Our target is a bacterial L-2-amino-thiazoline-4-carboxylic acid hydrolase.

Here is its sequence: METNIERDYAIELFGDVAWKIYQKMGRLPYFFARLLTSDPRERLRISVNMFLSFPFTPPGYIFERQPSSDGISVDILRCPVAEYFRKQDASDLCIGTWCNLDFALVEMWGGWLERTETLAAGSARCDFRFKAKAREP

And here is our starting antibody Fv, each chain numbered sequentially: VH: QVQLVQSGAEVKKPGASVKVSCKASGYPIKYLGRHWVRQAPGQGLEWMGETSNFDGETTYNEKFKGKATMTRDTSTSTAYMELSSLRSEDTAVYYCTILTLQENLLGYWGQGTLVTVSS VL: DIVMTQTPLSLSVTPGQPASISCRSSQSLLNSYGDNLLEWYLQKPGQSPKLLIYKASNRESGVPDRFSGSGSGTDFTLKISRVEAEDVGVYYCFQNLYNPLTFGQGTKLEIK

Predicted complex (target, then binder):
């Protein structure tokens, strides 16, 4: 497939659908986090931990928590979504949709995500570093 | 690819109101919140506030509470800023901007909308 | 509110010569993650501002390496090792730690 128009259209279509799914899945952990605490750092931690319990469930997903003073650093070592798109020679579609939606998901949780590597792009891991928005009153 | 397009320049009389729009395109930037920045003629930049695209919650710079009302329409990926009770001091270029996906920086800027308030 | 004070407010530089702009914040910009949330933006004539430097010293992608940032806490510096004609504009420092977010007054860079 050599047409950029078809890829751009597919990215937008899958992105809109994927975001609808991701948004619904992300609302529940954040809802519980808001019930349990008012601390933004704790809300982010609860949201991440619940998301790592479902839908990022082992053994389909494999992840490794990393030591961190902020408490939330995770390497994703296996992602079945990235594997599927790689087999279809469509890793750019995975990156442009599911992988990049993680930034919007974390914004929903009141934080921001630093991620520089993805399995879909051929790296050994997705290097998720979750940070609470640290705006002072 | 990523683009923020603002509505065109406006000329208004004192006491009127104006609504500036900012449409984001580009995935997934179009789902992110918007910031608004003001620049009066010959002056520096002033941050006015931000609106979450997720729930529409807005954090205003206190200086602009009551003057500016920031809203959004998720179905069109468009943010709005309405300025009420315009005065000559409100003459400025108004920018919308979106934080970068990483690092949380003002990396995506609209072209700016000049609002001129003259009698 | 955090006051961001730039010096000088105006700068005339012969092409090929270095330039230096200072930015001082009224409070430390070091966050709990150990990062200085200080950014530098350039607004060329007739254009929207563009990011140059983030976290005090990191160049944004596509920014020439003649631009460098330094400093920590309350005192920060932007340096241009060799000023070129395309560097003309107004430089702003910006703090991204405390609400309301605030810019410095701007430093206008002109060519002699």
């Amino acid at each position: 497939m050599e047409t950029n128009i078809e890829r751009d259209y597919a990215i937008e279509l899958f992105g809109d659908v994927a975001w609808k799914i991701y948004q619904k899945m992300g609302r529940l952990p954040y809802f519980f986090a808001r019930l349990l605490t008012s601390d933004p750092r704790e809300r982010l931690r609860i949201s991440v931990n619940m998301f790592l319990s479902f839908p990022f469930t082992p053994p389909g997903y494999i992840f490794e928590r990393q030591p961190s003073s902020d408490g939330i650093s995770v390497d994703i070592l296996r992602c079945p979504v990235a594997e599927y798109f790689r087999k279809q020679d469509a890793s750019d579609l995975c990156i442009g949709t599911w992988c990049n939606l993680d930034f919007a998901l974390v914004e929903m949780w009141g934080g921001w995500l630093e991620r520089t590597e993805t399995l879909a792009a051929g790296s050994a891991r997705c290097d998720f570093r979750f940070k609470a928005k640290a705006r002072e009153p | 690819q990523v683009q923020l397009v603002q509505s065109g320049a406006e000329v208004k009389k004192p006491g009127a109101s104006v609504k500036v729009s900012c449409k984001a395109s580009g995935y997934p930037i179009k789902y992110l919140g918007r910031h608004w920045v003001r620049q009066a003629p010959g002056q520096g930049l002033e941050w006015m506030g931000e609106t979450s695209n997720f729930d529409g919650e807005t954090t205003y710079n206190e200086k602009f509470k009551g003057k500016a009302t920031m809203t959004r329409d998720t179905s069109t990926s468009t943010a709005y800023m309405e300025l009420s009770s315009l005065r000559s001091e409100d003459t400025a270029v108004y920018y919308c901007t979106i934080l970068t996906l990483q690092e949380n920086l003002l990396g995506y800027w609209g072209q700016g909308t000049l609002v001129t308030v003259s009698s | 509110d955090i006051v961001m004070t730039q010096t000088p407010l105006s700068l005339s530089v012969t092409p090929g010569q270095p330039a230096s702009i200072s930015c001082r914040s009224s409070q430390s910009l070091l966050n709990s993650y150990g990062d200085n949330l200080l950014e530098w933006y350039l607004q060329k004539p007739g254009q929207s501002p563009k990011l140059l430097i983030y976290k005090a010293s990191n160049r944004e992608s596509g920014v020439p390496d003649r631009f460098s940032g330094s400093g920590s806490g309350t005192d920060f510096t932007l340096k241009i090792s060799r000023v070129e004609a395309e560097d003309v504009g107004v430089y702003y420092c910006f703090q991204n730690l405390y609400n309301p977010l605030t810019f410095g007054q701007g430093t206008k860079l002109e060519i002699k």

Nothing here is measured; every structure and every change in binding is a model's prediction.

## Mutant 1

We begin with heavy Y31W and light N99T. The tyrosine hydrogen-bonds to target D16 and rests against W19 and L101; the asparagine meets target R135 and the E136 backbone. With these swaps, predicted binding weakens sharply, so the starting design remains our baseline. No reliable pose emerges, but losing the tyrosine hydroxyl may hurt.

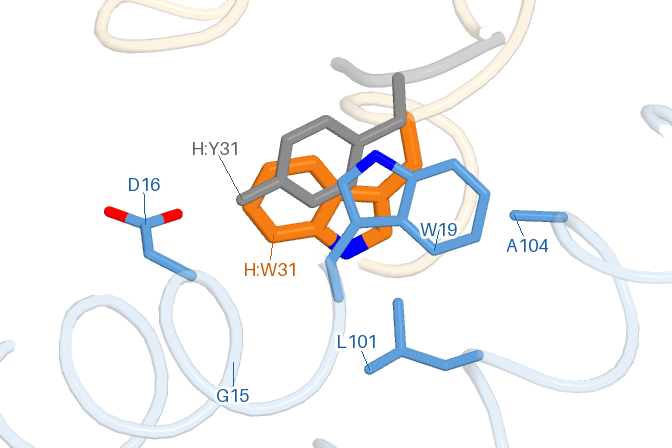
Heavy Y31W, with the old side chain gray, the new one orange, and target residues including D16, W19 and L101 blue. In every panel, a dashed line is a polar contact in that particular model; the text goes by what most predictions agree on, which may be fewer bonds.

## Mutant 2

Next come heavy Q102M, light D35K and light N99Q. The glutamine touches target F103 and the R115 backbone, the aspartate pairs with target K131, and the asparagine meets target R135 and E136. The predicted effect on affinity: detrimental. The pose is uncertain, though replacing a salt bridge with two facing lysines is a plausible cost.

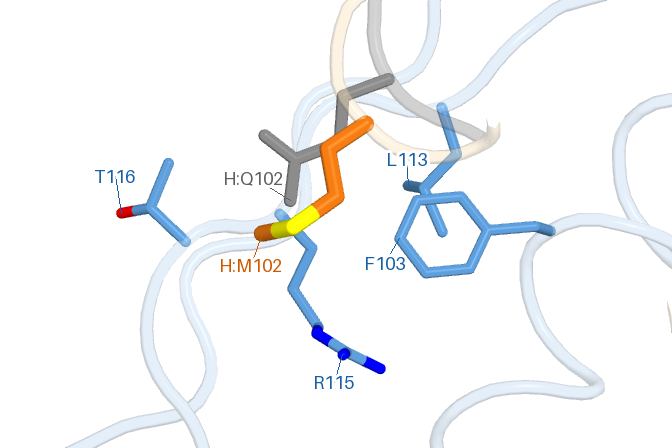
Heavy Q102M beside target F103 and R115.

## Mutant 3

Now take light S32V and Y33W. Both original residues hydrogen-bond to target R41, and the tyrosine also reaches target D70, K131 and A132. Here's what the pair is predicted to do: lower affinity. We get no trustworthy placement, but removing both hydroxyls could cost hydrogen bonds.

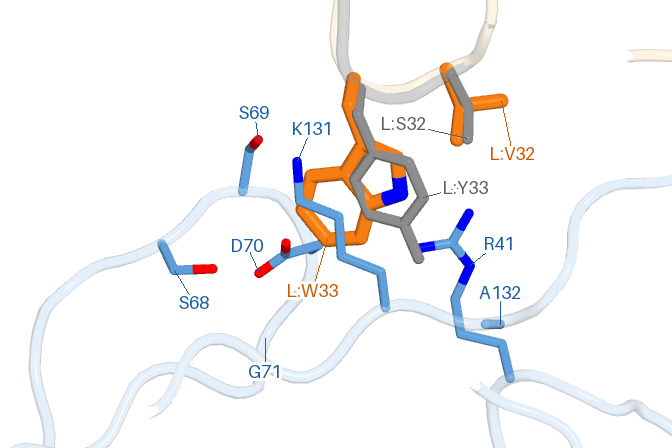
Light S32V and Y33W, laid onto the baseline pose near target R41, D70 and K131.

## Mutant 4

Heavy Y31L and L32I change the tyrosine beside target D16 and the leucine against target A104 and E107. With these two, modelled binding falls steeply. The new contacts are unresolved. Leucine cannot supply tyrosine's side-chain hydrogen bond, and isoleucine's branching may strain the loop.

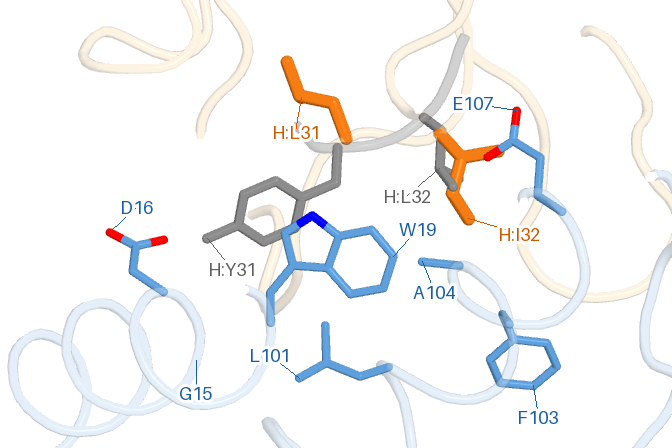
Heavy Y31L and L32I near target D16, W19, A104 and E107.

## Mutant 5

Consider heavy N104H and light L101R, where the asparagine lies against target W112 and the leucine against target R135. Effect on affinity: essentially none expected, and we keep the baseline. Histidine holds the tryptophan contact, while the new arginine still touches target R135. That packing may offset the repulsion between their charges.

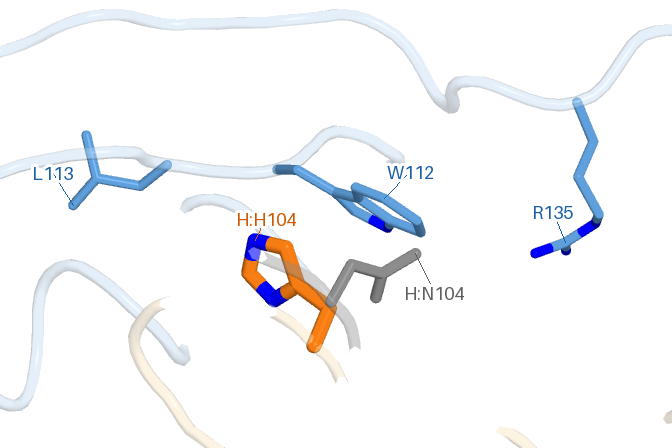
Heavy N104H with target W112, L113 and R135.

## Mutant 6

Light N96D and Y98R replace an asparagine hydrogen-bonded to target R135 and a tyrosine leaning on target E136. Here's what they do in the model: they reduce affinity. The charges look complementary on paper, and without a dependable pose, contacts cannot explain the loss.

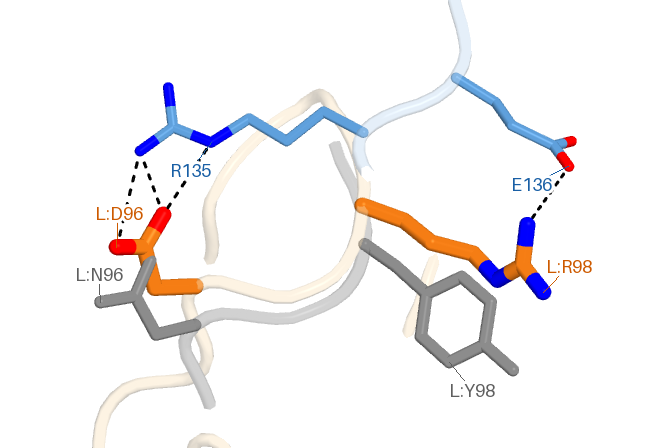
Light N96D and Y98R beside target R135 and E136.

## Mutant 7

Now we try heavy P28Q and light L97F. The proline sits against target N100, and the leucine shares a backbone hydrogen bond with target E136. With this pair, predicted binding improves greatly, and both swaps enter the baseline.

The glutamine only grazes target N100, but neighboring heavy Y27 now engages that residue and target I11. The phenylalanine settles against target A134, while some heavy CDR-H3 contacts disappear. Removing proline may let its loop seat better, or the new ring may fit better; we cannot separate the two.

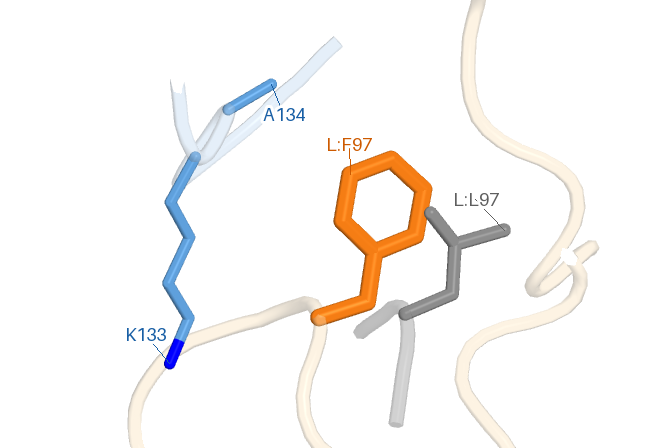
Light L97F beside target K133 and A134.

## Mutant 8

Heavy Y31R, N53S and E103I arrive together. The tyrosine nestles among target G15, D16, W19 and L101, the asparagine brushes target W19, and the glutamate faces target E114. The expected effect on affinity: strongly detrimental. No clear pose results. Perhaps losing the ring outweighs any relief from removing a repulsive charge.

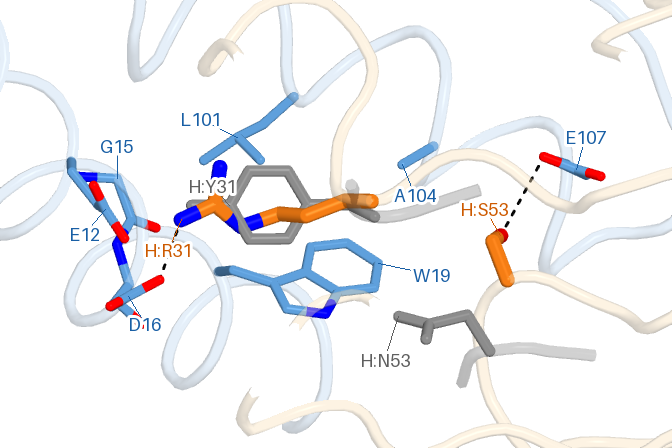
Heavy Y31R and N53S near target D16, W19 and L101.

## Mutant 9

Next are heavy L101P, light N31D and light N99D. In this baseline the leucine contacts target W112, light N31 skims it, and light N99 rests on target R135. Here's what the trio is predicted to do: raise affinity. We carry all three forward.

Proline meets target F103, and heavy Q102 regains its hydrogen bond to the target R115 backbone. Light D31 and D99 form salt bridges with target K131 and K133, respectively. Matching those lysines probably helps, though proline may contribute by shaping its loop.

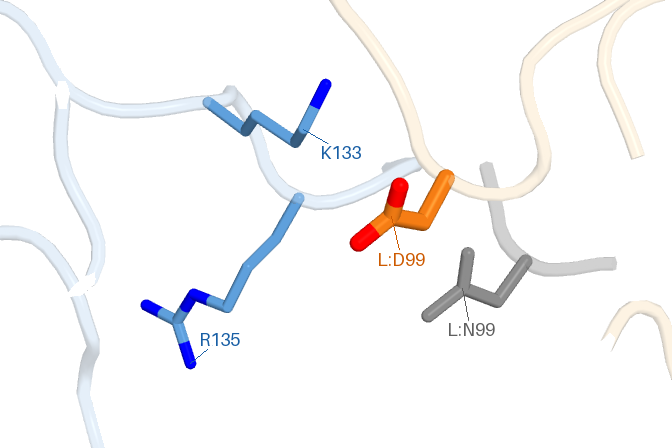
Light N99D with target K133 and R135.

## Mutant 10

Take heavy G33A and T100S. The glycine's backbone hydrogen-bonds to target E107, while the threonine has no lasting target contact. With these swaps, computed binding holds about steady, so neither is kept. Alanine preserves the backbone bond and serine stays unengaged, which may explain why little changes despite some shuffled packing nearby.

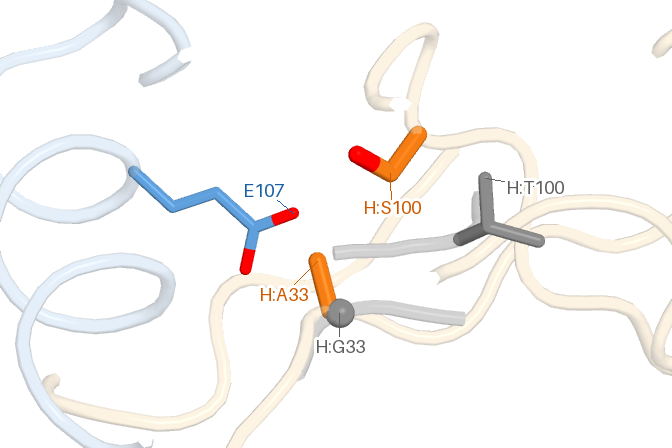
Heavy G33A and T100S with target E107.

## Mutant 11

Now come heavy E57G, light N96T and light Y98R. The glutamate grazes target R34, the asparagine makes a backbone hydrogen bond with target K133, and the tyrosine lies along target A134, R135 and E136. The modelled effect on affinity: severely detrimental.

Glycine makes no lasting contact, threonine loses the hydrogen bond, and arginine lets go of target A134. Light CDR-L3 seems to loosen its hold, although the glycine could matter too.

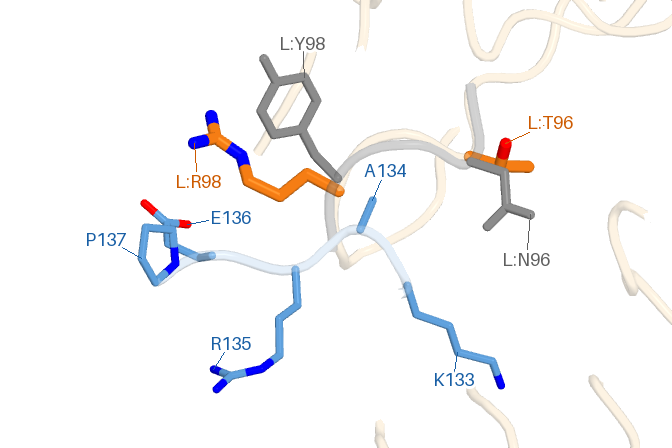
Light N96T and Y98R along target K133 through P137.

## Mutant 12

Heavy Y27D comes with light D99E. The tyrosine touches target I11 and G96, with a backbone hydrogen bond to N100; the aspartate pairs with target K133. Here's what we compute for this binder: affinity drops.

Heavy D27 disengages, and light E99 touches the lysine without a salt bridge. A small acid probably replaces the ring poorly, and glutamate may be too long to pair well.

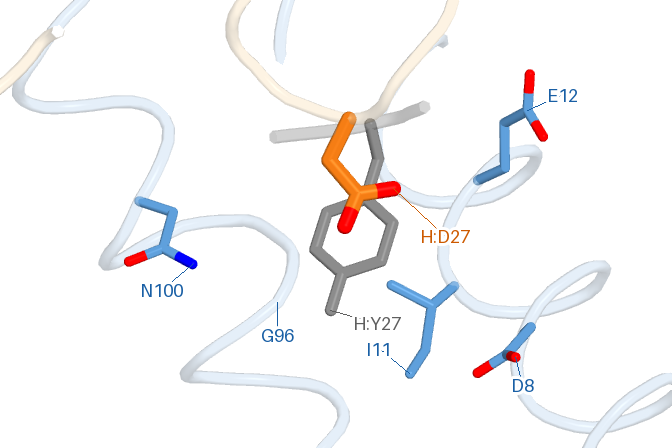
Heavy Y27D near target I11, E12, G96 and N100.

## Mutant 13

Consider light F97L and L101P. The phenylalanine contacts target K133 and A134, bonding backbone to backbone with the latter; light L101 scarcely reaches target K133. With both swaps, predicted binding stays about level, and the baseline stands. Leucine keeps the packing and backbone bond at target A134, and proline remains peripheral, suggesting the ring is dispensable here.

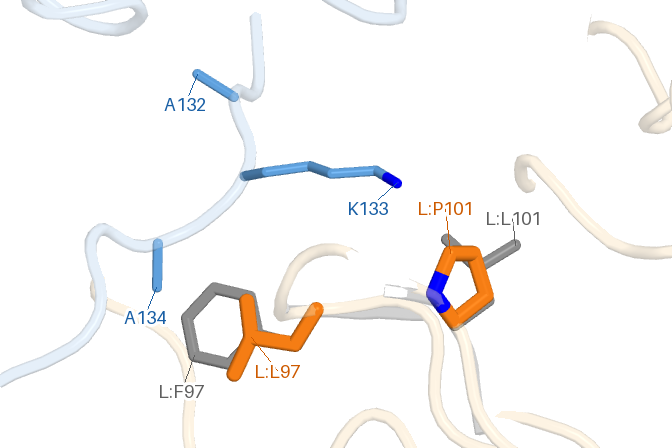
Light F97L and L101P beside target A132, K133 and A134.

## Mutant 14

Now light F97L is paired with light Y98R, changing two rings that together cover target K133 through E136. The predicted effect on affinity: unfavorable. Leucine only skims target A134 and R135, and arginine holds just target E136. Since light F97L is tolerated in the previous mutant, suspicion falls on losing the tyrosine, though that swap is never tested alone.

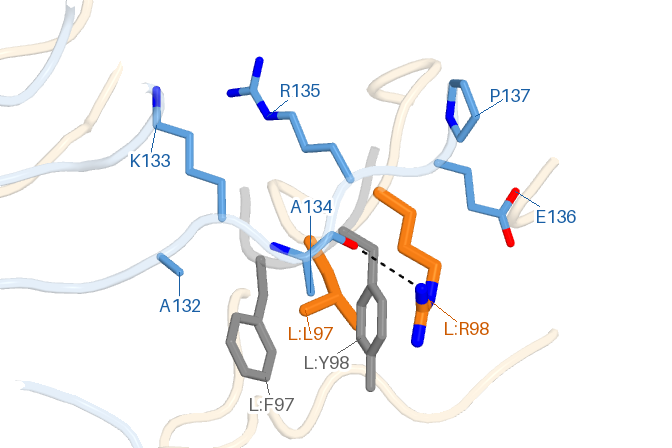
Light F97L and Y98R along target A132 through P137.

## Mutant 15

Here we combine heavy G26Q, heavy Y31L and light F97L. The glycine brushes target E12, the tyrosine occupies its site around target D16 and W19, and the phenylalanine meets target K133 and A134. Here's what these swaps are expected to do: lower affinity greatly.

Glutamine finds no stable partner, and light L97 retains target A134. Heavy L31 touches target W19 and A104 but loses the hydrogen bonds to D16, while heavy Y27 loses its bond to target N100. A disrupted heavy CDR-H1 is the likely cause.

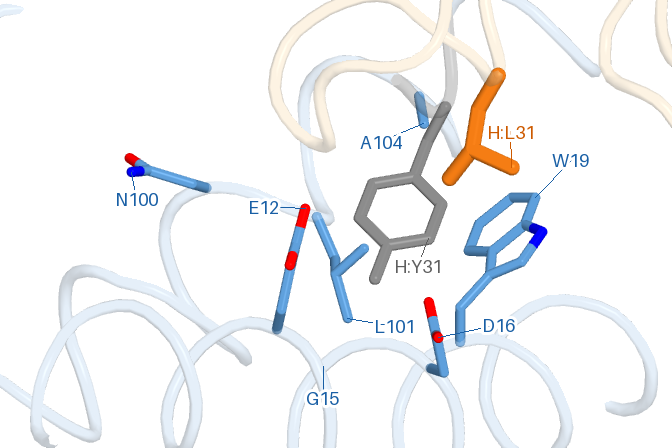
Heavy Y31L among target D16, W19, L101 and A104.

## What this target wants

Our best design is mutant 9, predicted to bind far better than the start. It carries heavy P28Q and L101P with light N31D, L97F and N99D.

Here is its sequence: VH: QVQLVQSGAEVKKPGASVKVSCKASGYQIKYLGRHWVRQAPGQGLEWMGETSNFDGETTYNEKFKGKATMTRDTSTSTAYMELSSLRSEDTAVYYCTILTPQENLLGYWGQGTLVTVSS VL: DIVMTQTPLSLSVTPGQPASISCRSSQSLLDSYGDNLLEWYLQKPGQSPKLLIYKASNRESGVPDRFSGSGSGTDFTLKISRVEAEDVGVYYCFQNFYDPLTFGQGTKLEIK

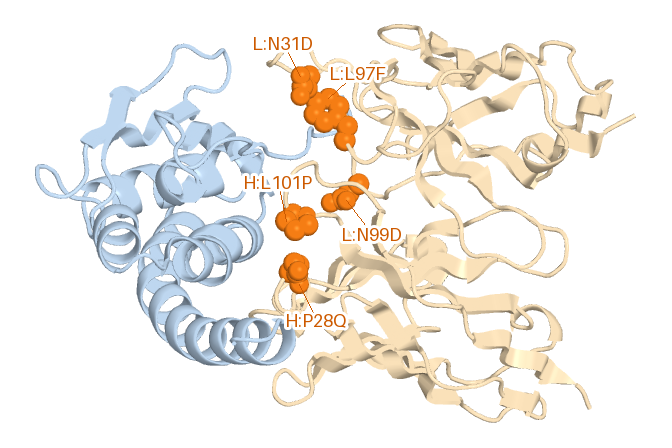
The final complex, with the target pale blue, the binder pale orange, and side chains that differ from the start as orange spheres.

On the heavy chain, the predictions favor tyrosine at 31, combining a ring against target W19 and L101 with hydrogen bonding to D16. Every mutant replacing it fares much worse, always alongside other swaps. They also favor a ring at heavy 27 near target I11, and heavy P101 and Q102 against target F103.

On the light chain, they favor short acids: aspartates at 31 and 35 for target K131, and at 99 for target K133. They also favor keeping light Y33 for hydrogen bonding and light Y98 for packing along target A134 to E136. There appears to be more freedom where the backbone does the bonding, at heavy 33 and light 97.

So the predictions steer us away from replacing those tyrosines, reversing the charge at light 35, or lengthening the acid at light 99. And a nearby target acid is not reason enough to trade a well-packed ring for arginine.